# Shaping an antibody interface against ferrous iron transport protein A

A surface that mixes charged and nonpolar side chains poses a chemical problem: a binder must cover the hydrophobic groups while compensating any charges that it separates from water. The site studied here, on ferrous iron transport protein A from Actinomycetaceae, was of this kind. It comprised a loop in which prolines and valines flanked an arginine, neighbouring strands with basic and nonpolar residues, and a tail carrying a glutamate.

Target sequence: MILKDCPVRVPIRLTSVPLPRQNVLRMQELGVRVGAEAVIMQKAAFGGLIVNIAGSRIAVDHKWAKRIEAQIVEQ

Starting antibody Fv: VH: QVQLVQSGAEVKKPGASVKVSCKASGYWSSLDVIHWVRQAPGQGLEWMGYIVPSGGKRKYNEKFRGKATMTSDTSASTAYMELSSLRSDDTAVYYCARRGVDKPNLDYWGQGTTVTVSS VL: DIVMTQSPSTLSASVGDRVTITCKASQDIFNDLAWYQQKPGKAPKLLISDTSTLQSGVPSRFSGSGSGTEFTLTISSLQPDDFATYFCQQHDLITPTFGQGTKLEIK

Folding the sequences together gives this model.
Amino acid sequence: MILKDCPVRVPIRLTSVPLPRQNVLRMQELGVRVGAEAVIMQKAAFGGLIVNIAGSRIAVDHKWAKRIEAQIVEQ
Amino acid sequence: QVQLVQSGAEVKKPGASVKVSCKASGYWSSLDVIHWVRQAPGQGLEWMGYIVPSGGKRKYNEKFRGKATMTSDTSASTAYMELSSLRSDDTAVYYCARRGVDKPNLDYWGQGTTVTVSS
Amino acid sequence: DIVMTQSPSTLSASVGDRVTITCKASQDIFNDLAWYQQKPGKAPKLLISDTSTLQSGVPSRFSGSGSGTEFTLTISSLQPDDFATYFCQQHDLITPTFGQGTKLEIK
Repeated sequence: MILKDCPVRVPIRLTSVPLPRQNVLRMQELGVRVGAEAVIMQKAAFGGLIVNIAGSRIAVDHKWAKRIEAQIVEQ
Repeated sequence: QVQLVQSGAEVKKPGASVKVSCKASGYWSSLDVIHWVRQAPGQGLEWMGYIVPSGGKRKYNEKFRGKATMTSDTSASTAYMELSSLRSDDTAVYYCARRGVDKPNLDYWGQGTTVTVSS
Repeated sequence: DIVMTQSPSTLSASVGDRVTITCKASQDIFNDLAWYQQKPGKAPKLLISDTSTLQSGVPSRFSGSGSGTEFTLTISSLQPDDFATYFCQQHDLITPTFGQGTKLEIK
């Protein structure tokens, strides 16, 4: 499912990060990669997200939130 | 308008099991999240876990892992919680509560189901 | 787990009083704090989310404030309908926890 549509405060795993080459390297350094486990903390008014990955909160722009895919995981 | 209607009160003997239901009346999205909360007599609220009915993914409070089993039937707009190997200290009111996918707050609550375990 | 500690456990007050209930978190929860009201024999009712956001239909005499580890629920002019137990709840991550509750008794 699209990242922006995932429920907040539920563990998810990233399944696709289809970003431009220059952006994908920077996002991977922040831990945003396929297989990463994450939690959406909040959804901003302009469609951006605050996502917790590896204990760090990362702002995800609304354009990326519509392109990144994830699945809900069981813990 | 959404209402959560829970199954009626249950009286059980130690060692038995019970299955509490929580049915949404009105509109219910399969992407919503259903939480279970218990309240023992004279006590506060204790979070038991949640289920996401779309896909059936769950999170348990570790205290209740092995005691509680949460399931759902999206075609019936119903969530379930089964308690196994009942003991007298499982006597409580059990609530289901709903939240939307975009906010963590529990804005809709069922009326509660009283489960009494006595010998 | 994040432990939520409420004070006082029981509070007696008169109609018209300003009442304050405190909730303390064992770690920084930013503004991820909700308040619930529960009357005897009834399910809890959400009053305030995100520390200070009143839910629809909640009287304006209720307010919430705080940040980090310390939060307050204030009733500016206590009414008879406000007799209840009040719970705070953190929702910072995926495992919510409740405070032990504050029973508000009207003199």

Structures and outcomes were computed rather than measured, with the effect of each mutation inferred from how a structure prediction model rated the interface. Each round modified the working design, the best obtained up to that point, and was compared with it. Residues were numbered sequentially along each chain.

## CDR-H2 and CDR-L3

Round 1 combined heavy-chain Tyr50 to Glu, heavy-chain Lys57 to Ile and light-chain Leu93 to Asp. Predicted binding was far weaker, and the starting design was retained. Tyr50 had rested against target Val10, Lys57 against target Ile72 and Glu74, and Leu93 against target Met41. The variant could not be placed reliably. Putting carboxylates beside nonpolar residues may have been costly, but no single mutation could be blamed.

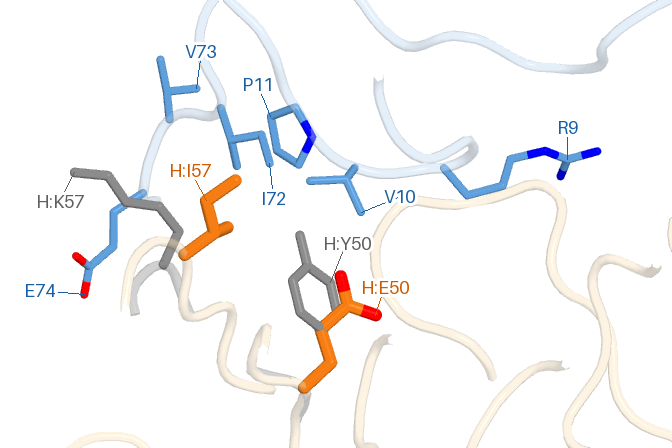
Heavy-chain Tyr50 to Glu and Lys57 to Ile overlaid on the earlier pose near target Val10, Ile72 and Glu74, with old side chains gray, new ones orange and target residues blue. Only one of the repeated predictions is pictured each time, with dashes for its possible hydrogen bonds; the text follows the consensus of the predictions, so the two can differ.

In round 2, light-chain His91 to Tyr gave higher predicted affinity, and the variant became the working design. Both residues hydrogen-bonded to target Arg9 through their backbone, but tyrosine also packed against it, suggesting that the larger ring covered the arginine better. Elsewhere, heavy-chain Pro104 gained contact with target Val8 and heavy-chain Arg58 formed a main-chain hydrogen bond with target Gln75, while light-chain Asp92 lost its backbone bond to Arg9.

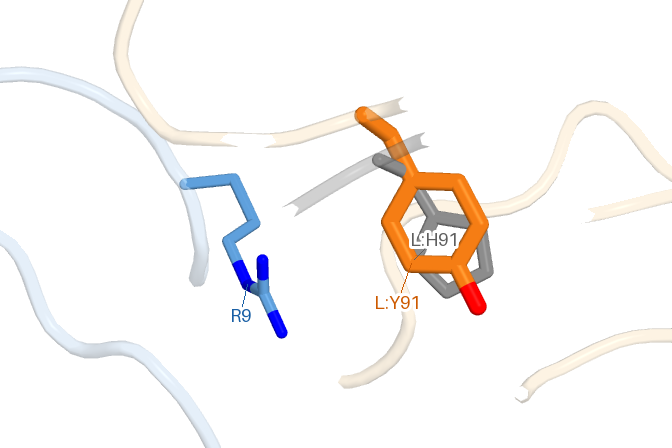
Light-chain His91 to Tyr beside target Arg9.

Light-chain Ile94 to Pro, in round 3, scored far below the working design. Ile94 had touched target Pro11 and Val39 in the starting complex but had no consistent contact at this stage, and the variant's pose was uncertain. Contacts therefore did not explain the loss, although proline may have distorted CDR-L3 by restricting its backbone.

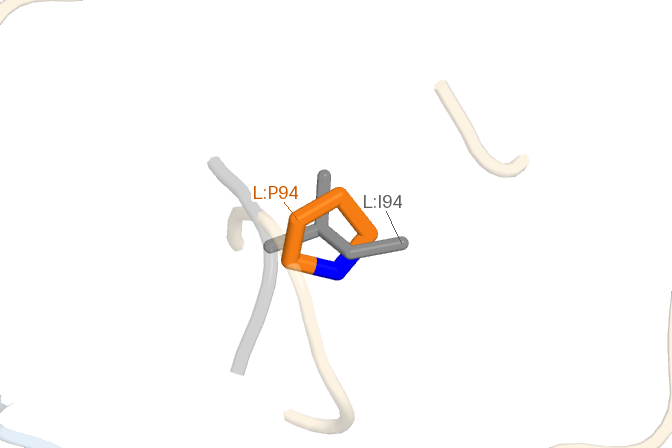
Light-chain Ile94 to Pro, with no target residue close enough to be drawn.

Round 4 changed light-chain Asp92 to Gln, which left predicted binding about the same and was not kept. Aspartate had only grazed target Arg9, Met41 and Arg57. With glutamine, the backbone hydrogen bond to Arg9 returned, without evident benefit.

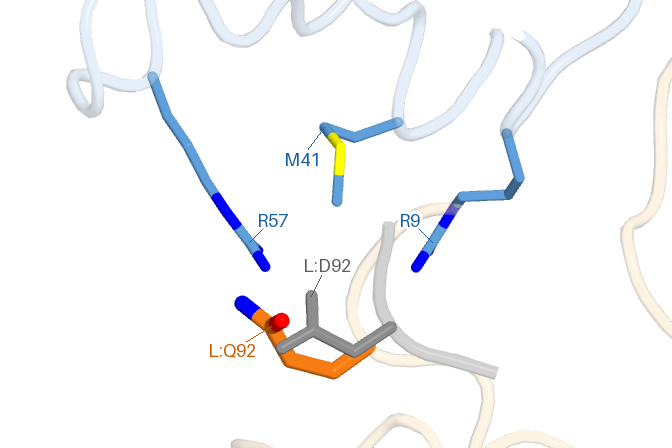
Light-chain Asp92 to Gln near target Arg9, Met41 and Arg57.

## The salt bridges and CDR-H3

Heavy-chain Asp102 to Thr lowered predicted affinity in round 5. The aspartate, in CDR-H3, had lain against target Lys43 and formed a salt bridge with it, whereas threonine scarcely reached Lys43 or target Val8. Loss of the charge pair was the likely cause.

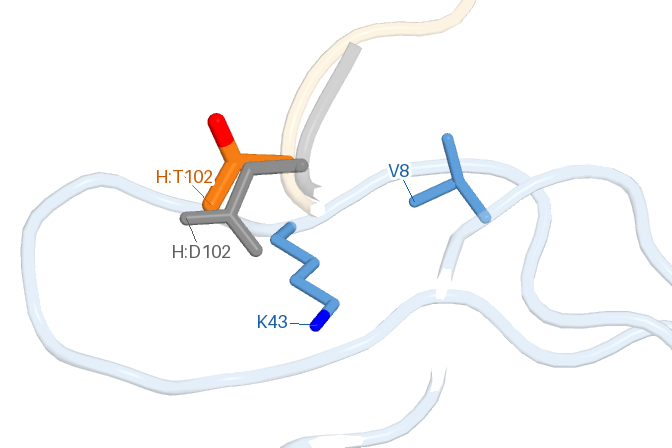
Heavy-chain Asp102 to Thr near target Val8 and Lys43.

When round 6 changed light-chain Asp32 to Gly, predicted binding became much weaker. This CDR-L1 aspartate had formed a salt bridge with target Arg9, and no dependable pose emerged without it. Glycine offered no counter-charge, which plausibly made the arginine harder to accommodate at the interface.

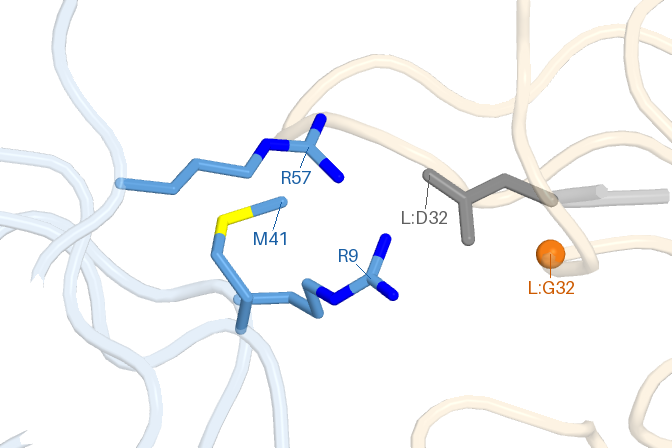
Light-chain Asp32 to Gly with target Arg9, Met41 and Arg57.

Round 7 paired heavy-chain Arg58 to Thr with heavy-chain Val101 to Pro. The variant scored above the working design, and both mutations were carried forward. In CDR-H2, Thr58 replaced a salt bridge to target Glu74 with a hydrogen bond while preserving backbone bonds to target Glu74 and Gln75. Pro101, like valine, packed against target Pro7 and shared a main-chain hydrogen bond with target Val8. Heavy-chain Leu31 also gained contact with target Asp5. Proline may have stiffened CDR-H3 in a suitable shape, but the two contributions were not separated.

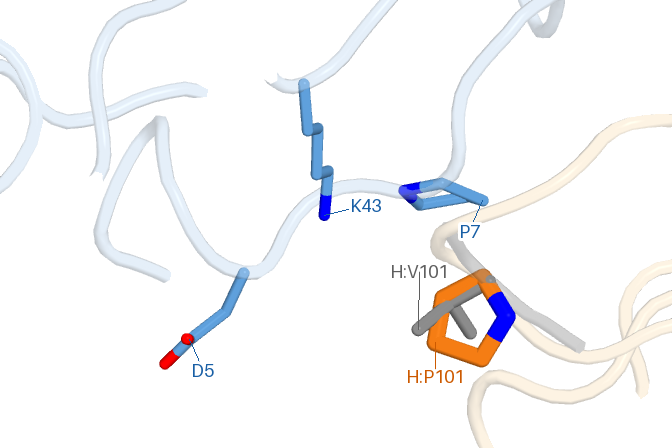
Heavy-chain Val101 to Pro near target Asp5, Pro7 and Lys43.

In round 8, heavy-chain Arg99 to Pro together with heavy-chain Lys103 to Arg gave far lower predicted affinity. Arg99 had donated a hydrogen bond to the backbone of target Val8, which Lys103 merely brushed. The variant had no reliable pose, but proline could not have supplied that bond and might also have bent the loop.

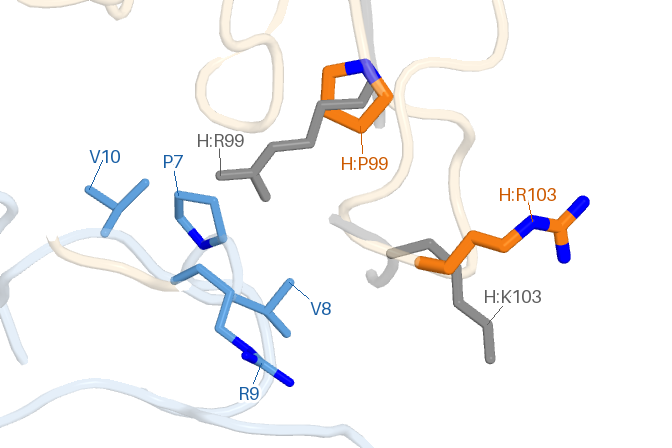
Heavy-chain Arg99 to Pro and Lys103 to Arg overlaid on the earlier pose, with target Pro7 through Val10.

## The target's tail and the interface rim

Round 9 introduced heavy-chain Lys57 to Ile, light-chain Asp92 to Gln and light-chain Leu93 to Ser. Predicted binding was stronger, and all three entered the working design. Ile57 lay against target Ile72, Val73 and Glu74, as lysine had. Gln92 gave up the salt bridge that aspartate was by then making with target Arg57, and Ser93 lost leucine's packing against target Met41 and Asn52. Light-chain Ile94 gained contact with target Arg9, while heavy-chain Thr58 and Arg65 lost hydrogen bonds to target Gln75.

These changes, mostly losses, did not readily explain the gain. Isoleucine may have suited the partly nonpolar tail, but its effect was never isolated. Its presence in round 1 as well showed how little a combined result revealed about one mutation.

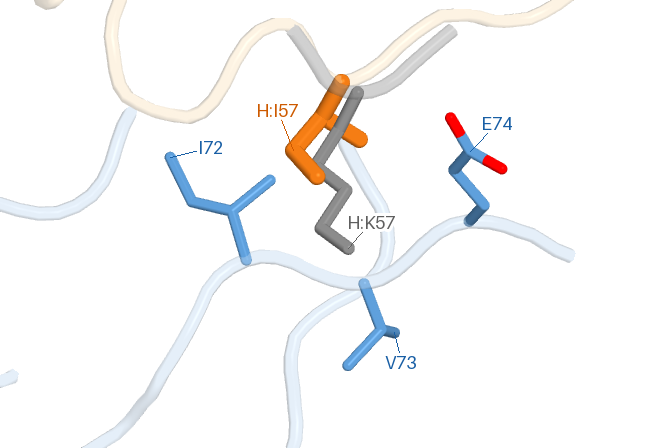
Heavy-chain Lys57 to Ile beside target Ile72, Val73 and Glu74.

Heavy-chain Lys103 to Arg, tested alone in round 10, scored about level with the working design and was not adopted. Either basic side chain made only marginal contact with target Val8, and light-chain Ile94 lost its packing against target Arg9 at no apparent cost. This tolerance pointed to Pro99 as the likelier source of the loss in round 8.

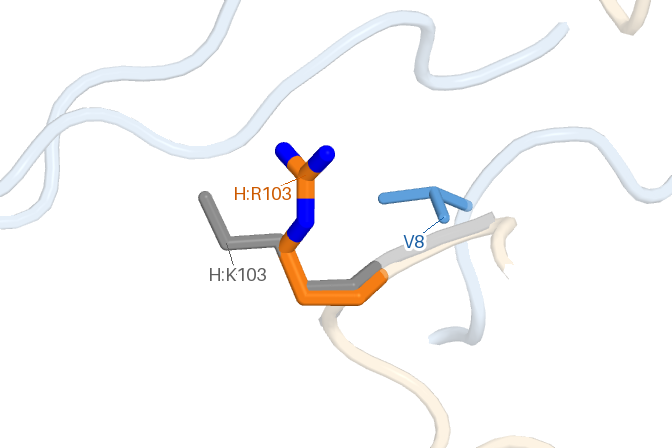
Heavy-chain Lys103 to Arg near target Val8.

## Around the target's Pro7 to Pro11 loop

Round 11 combined heavy-chain Pro101 to Tyr with light-chain Asp32 to Arg, and predicted affinity fell sharply. Pro101 had fitted against target Pro7 and bonded to the backbone of target Val8, while Asp32 had been pairing with both target Arg9 and Arg57. The variant could not be positioned with confidence. Charge repulsion at position 32, crowding by the tyrosine ring, or both could have been responsible.

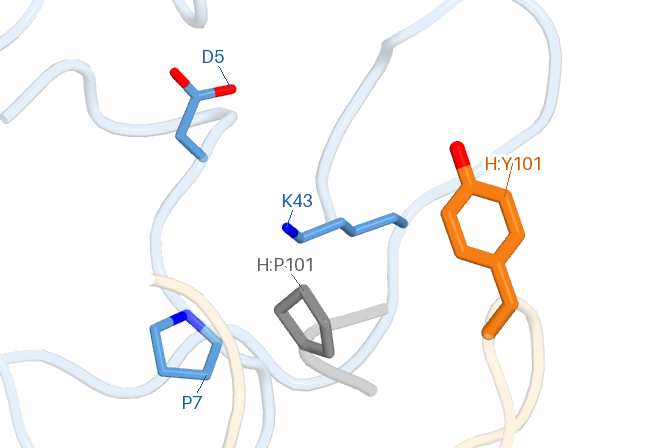
Heavy-chain Pro101 to Tyr overlaid on the earlier pose, with target Asp5, Pro7 and Lys43.

Heavy-chain Asp32 to Ser, heavy-chain Pro104 to Gly and light-chain Ile94 to Pro made up round 12, which scored far below the working design. Heavy-chain position 32, in CDR-H1, had no stable target contact before or after. Pro104 had covered target Val8 and Arg9, whereas glycine only skimmed Arg9. Ile94 had spanned target Arg9, Val10, Pro11 and Val39, of which proline retained just Pro11.

Although heavy-chain Arg99 gained packing against target Arg9, heavy-chain Leu31 and Pro101 lost theirs against target Met1 and Pro7, respectively, and heavy-chain Thr58 lost its hydrogen bond to target Glu74. The pattern suggested a general loosening of the interface.

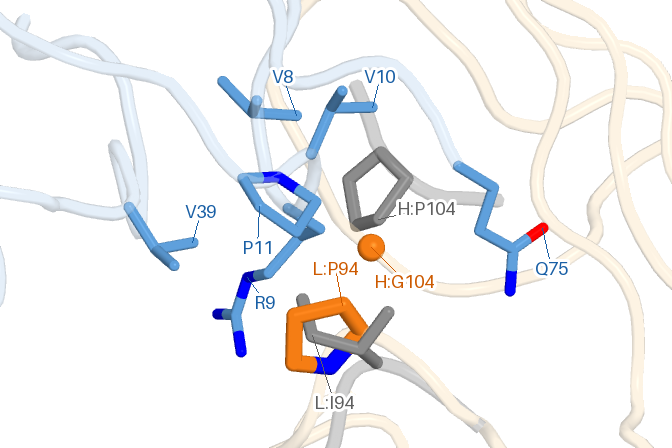
Light-chain Ile94 to Pro and heavy-chain Pro104 to Gly near target Val8 through Pro11 and Val39.

Round 13 isolated heavy-chain Pro104 to Gly, and predicted binding was again far weaker. Packing against target Val8 and Arg9 dwindled to a slight touch on Val8, and light-chain Ile94 lost contact with target Val39. New hydrogen bonds to Arg9 from heavy-chain Arg99 and light-chain Gln92 did not compensate. The proline ring probably provided both a nonpolar surface and a backbone constraint that glycine lacked.

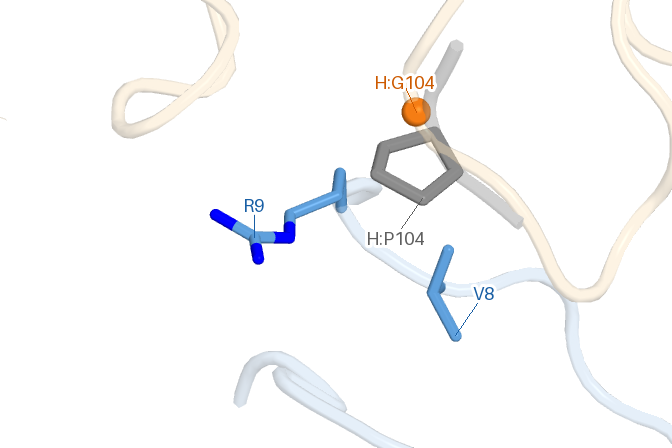
Heavy-chain Pro104 to Gly beside target Val8 and Arg9.

With heavy-chain Arg99 to Pro and light-chain Asn31 to Lys, round 14 produced much lower predicted affinity. Arg99 had both packed against target Val8 and hydrogen-bonded to its backbone, whereas Asn31 had no persistent target contact. The variant's placement was unreliable. As in round 8, Pro99 was the more plausible cause, though it was never tested alone.

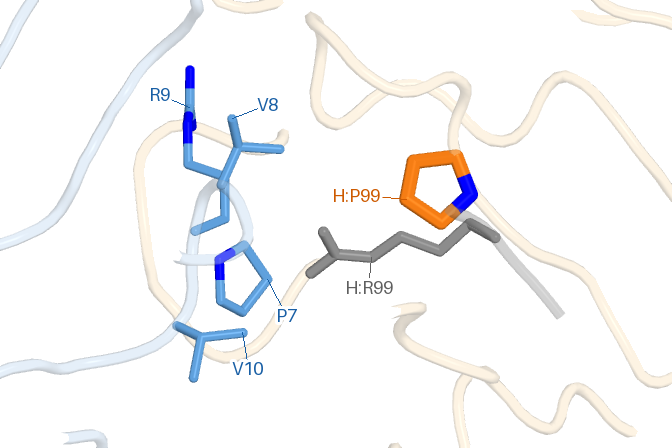
Heavy-chain Arg99 to Pro overlaid on the earlier pose, with target Pro7 through Val10.

Round 15 joined heavy-chain Asp102 to Thr with light-chain Ile94 to Pro and scored far below the working design. The mutations removed the acid paired with target Lys43 and the branched side chain covering target Arg9 through Pro11 and Val39, and no trustworthy pose remained. Each had already weakened predicted binding alone, so both may have contributed.

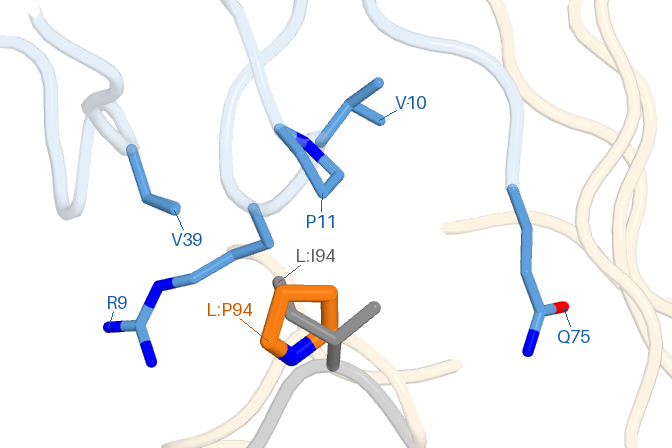
Light-chain Ile94 to Pro near target Arg9, Val10, Pro11 and Val39.

In round 16, heavy-chain Val52 to Phe and heavy-chain Pro101 to Trp greatly weakened predicted binding. Val52 had lightly touched target Val10 and Ile72, and Pro101 had engaged target Pro7 and the Val8 backbone. The new contacts could not be defined. Together with round 11, the result suggested limited room at position 101, although each aromatic replacement there came with another mutation.

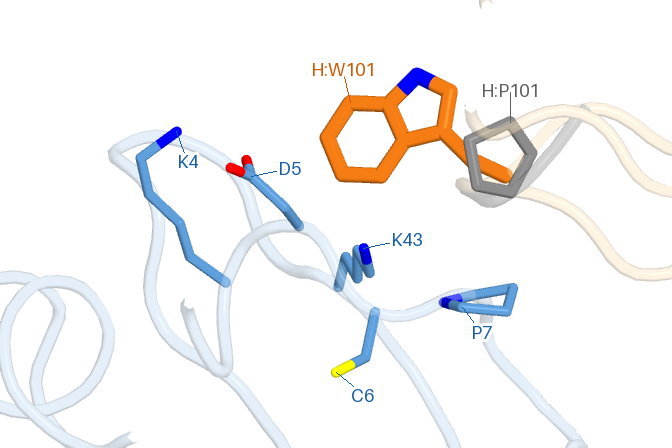
Heavy-chain Pro101 to Trp overlaid on the earlier pose, with target Lys4 through Pro7 and Lys43.

Heavy-chain Gly100 to Asn gave lower predicted affinity in round 17 and was not kept. Neither residue contacted the target consistently, so the contacts offered no explanation. Glycine may have permitted a backbone geometry that positioned its neighbours, Arg99 and Pro101.

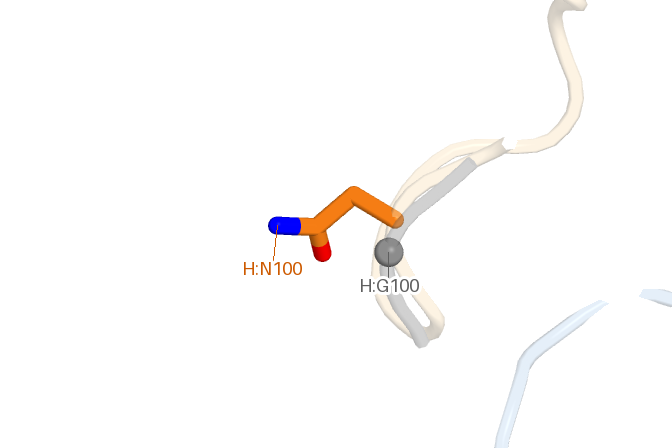
Heavy-chain Gly100 to Asn, with no target residue near enough to be shown.

## The interface as a whole

The best design overall came from round 9 and scored far above the starting antibody, with a confidently predicted interface. It carried heavy-chain Lys57 to Ile, Arg58 to Thr and Val101 to Pro, together with light-chain His91 to Tyr, Asp92 to Gln and Leu93 to Ser.

Final Fv: VH: QVQLVQSGAEVKKPGASVKVSCKASGYWSSLDVIHWVRQAPGQGLEWMGYIVPSGGITKYNEKFRGKATMTSDTSASTAYMELSSLRSDDTAVYYCARRGPDKPNLDYWGQGTTVTVSS VL: DIVMTQSPSTLSASVGDRVTITCKASQDIFNDLAWYQQKPGKAPKLLISDTSTLQSGVPSRFSGSGSGTEFTLTISSLQPDDFATYFCQQYQSITPTFGQGTKLEIK

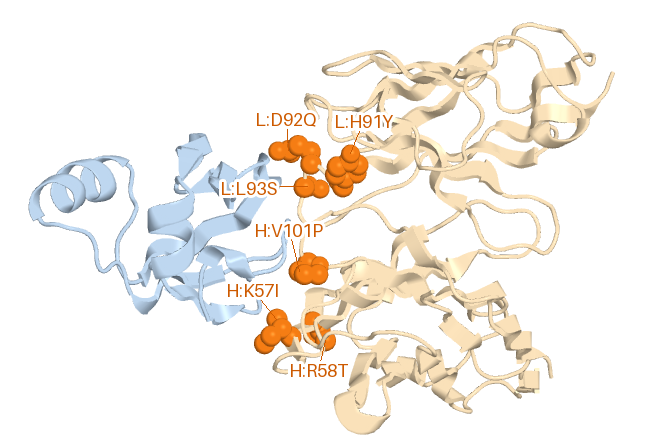
The whole final complex, with the target pale blue, the binder pale orange and side chains that differ from the start as orange spheres.

The predictions favored a binder that enclosed the target's Pro7 to Pro11 loop and matched the nearby positive charges. On the light chain, this meant tyrosine at 91 against target Arg9, a branched nonpolar residue at 94, and an acid at 32 facing target Arg9 and Arg57. On the heavy chain, it meant a donor such as Arg99 for the target Val8 backbone, a compact residue at 101 against target Pro7, an acid at 102 for target Lys43, and proline at 104. Heavy-chain Tyr50 covered target Val10, and heavy-chain Ile57 and Thr58 met the tail, although their individual value was not established.

Light-chain 92 tolerated glutamine, and heavy-chain 103 tolerated arginine. The predictions disfavored removing either salt-bridging acid, placing proline at light-chain 94, or changing heavy-chain Pro104 to Gly or Gly100 to Asn. On the weaker evidence of combined mutations, they also argued against proline at heavy-chain 99, bulky aromatics at heavy-chain 101, and new acids facing target Val10 and Met41.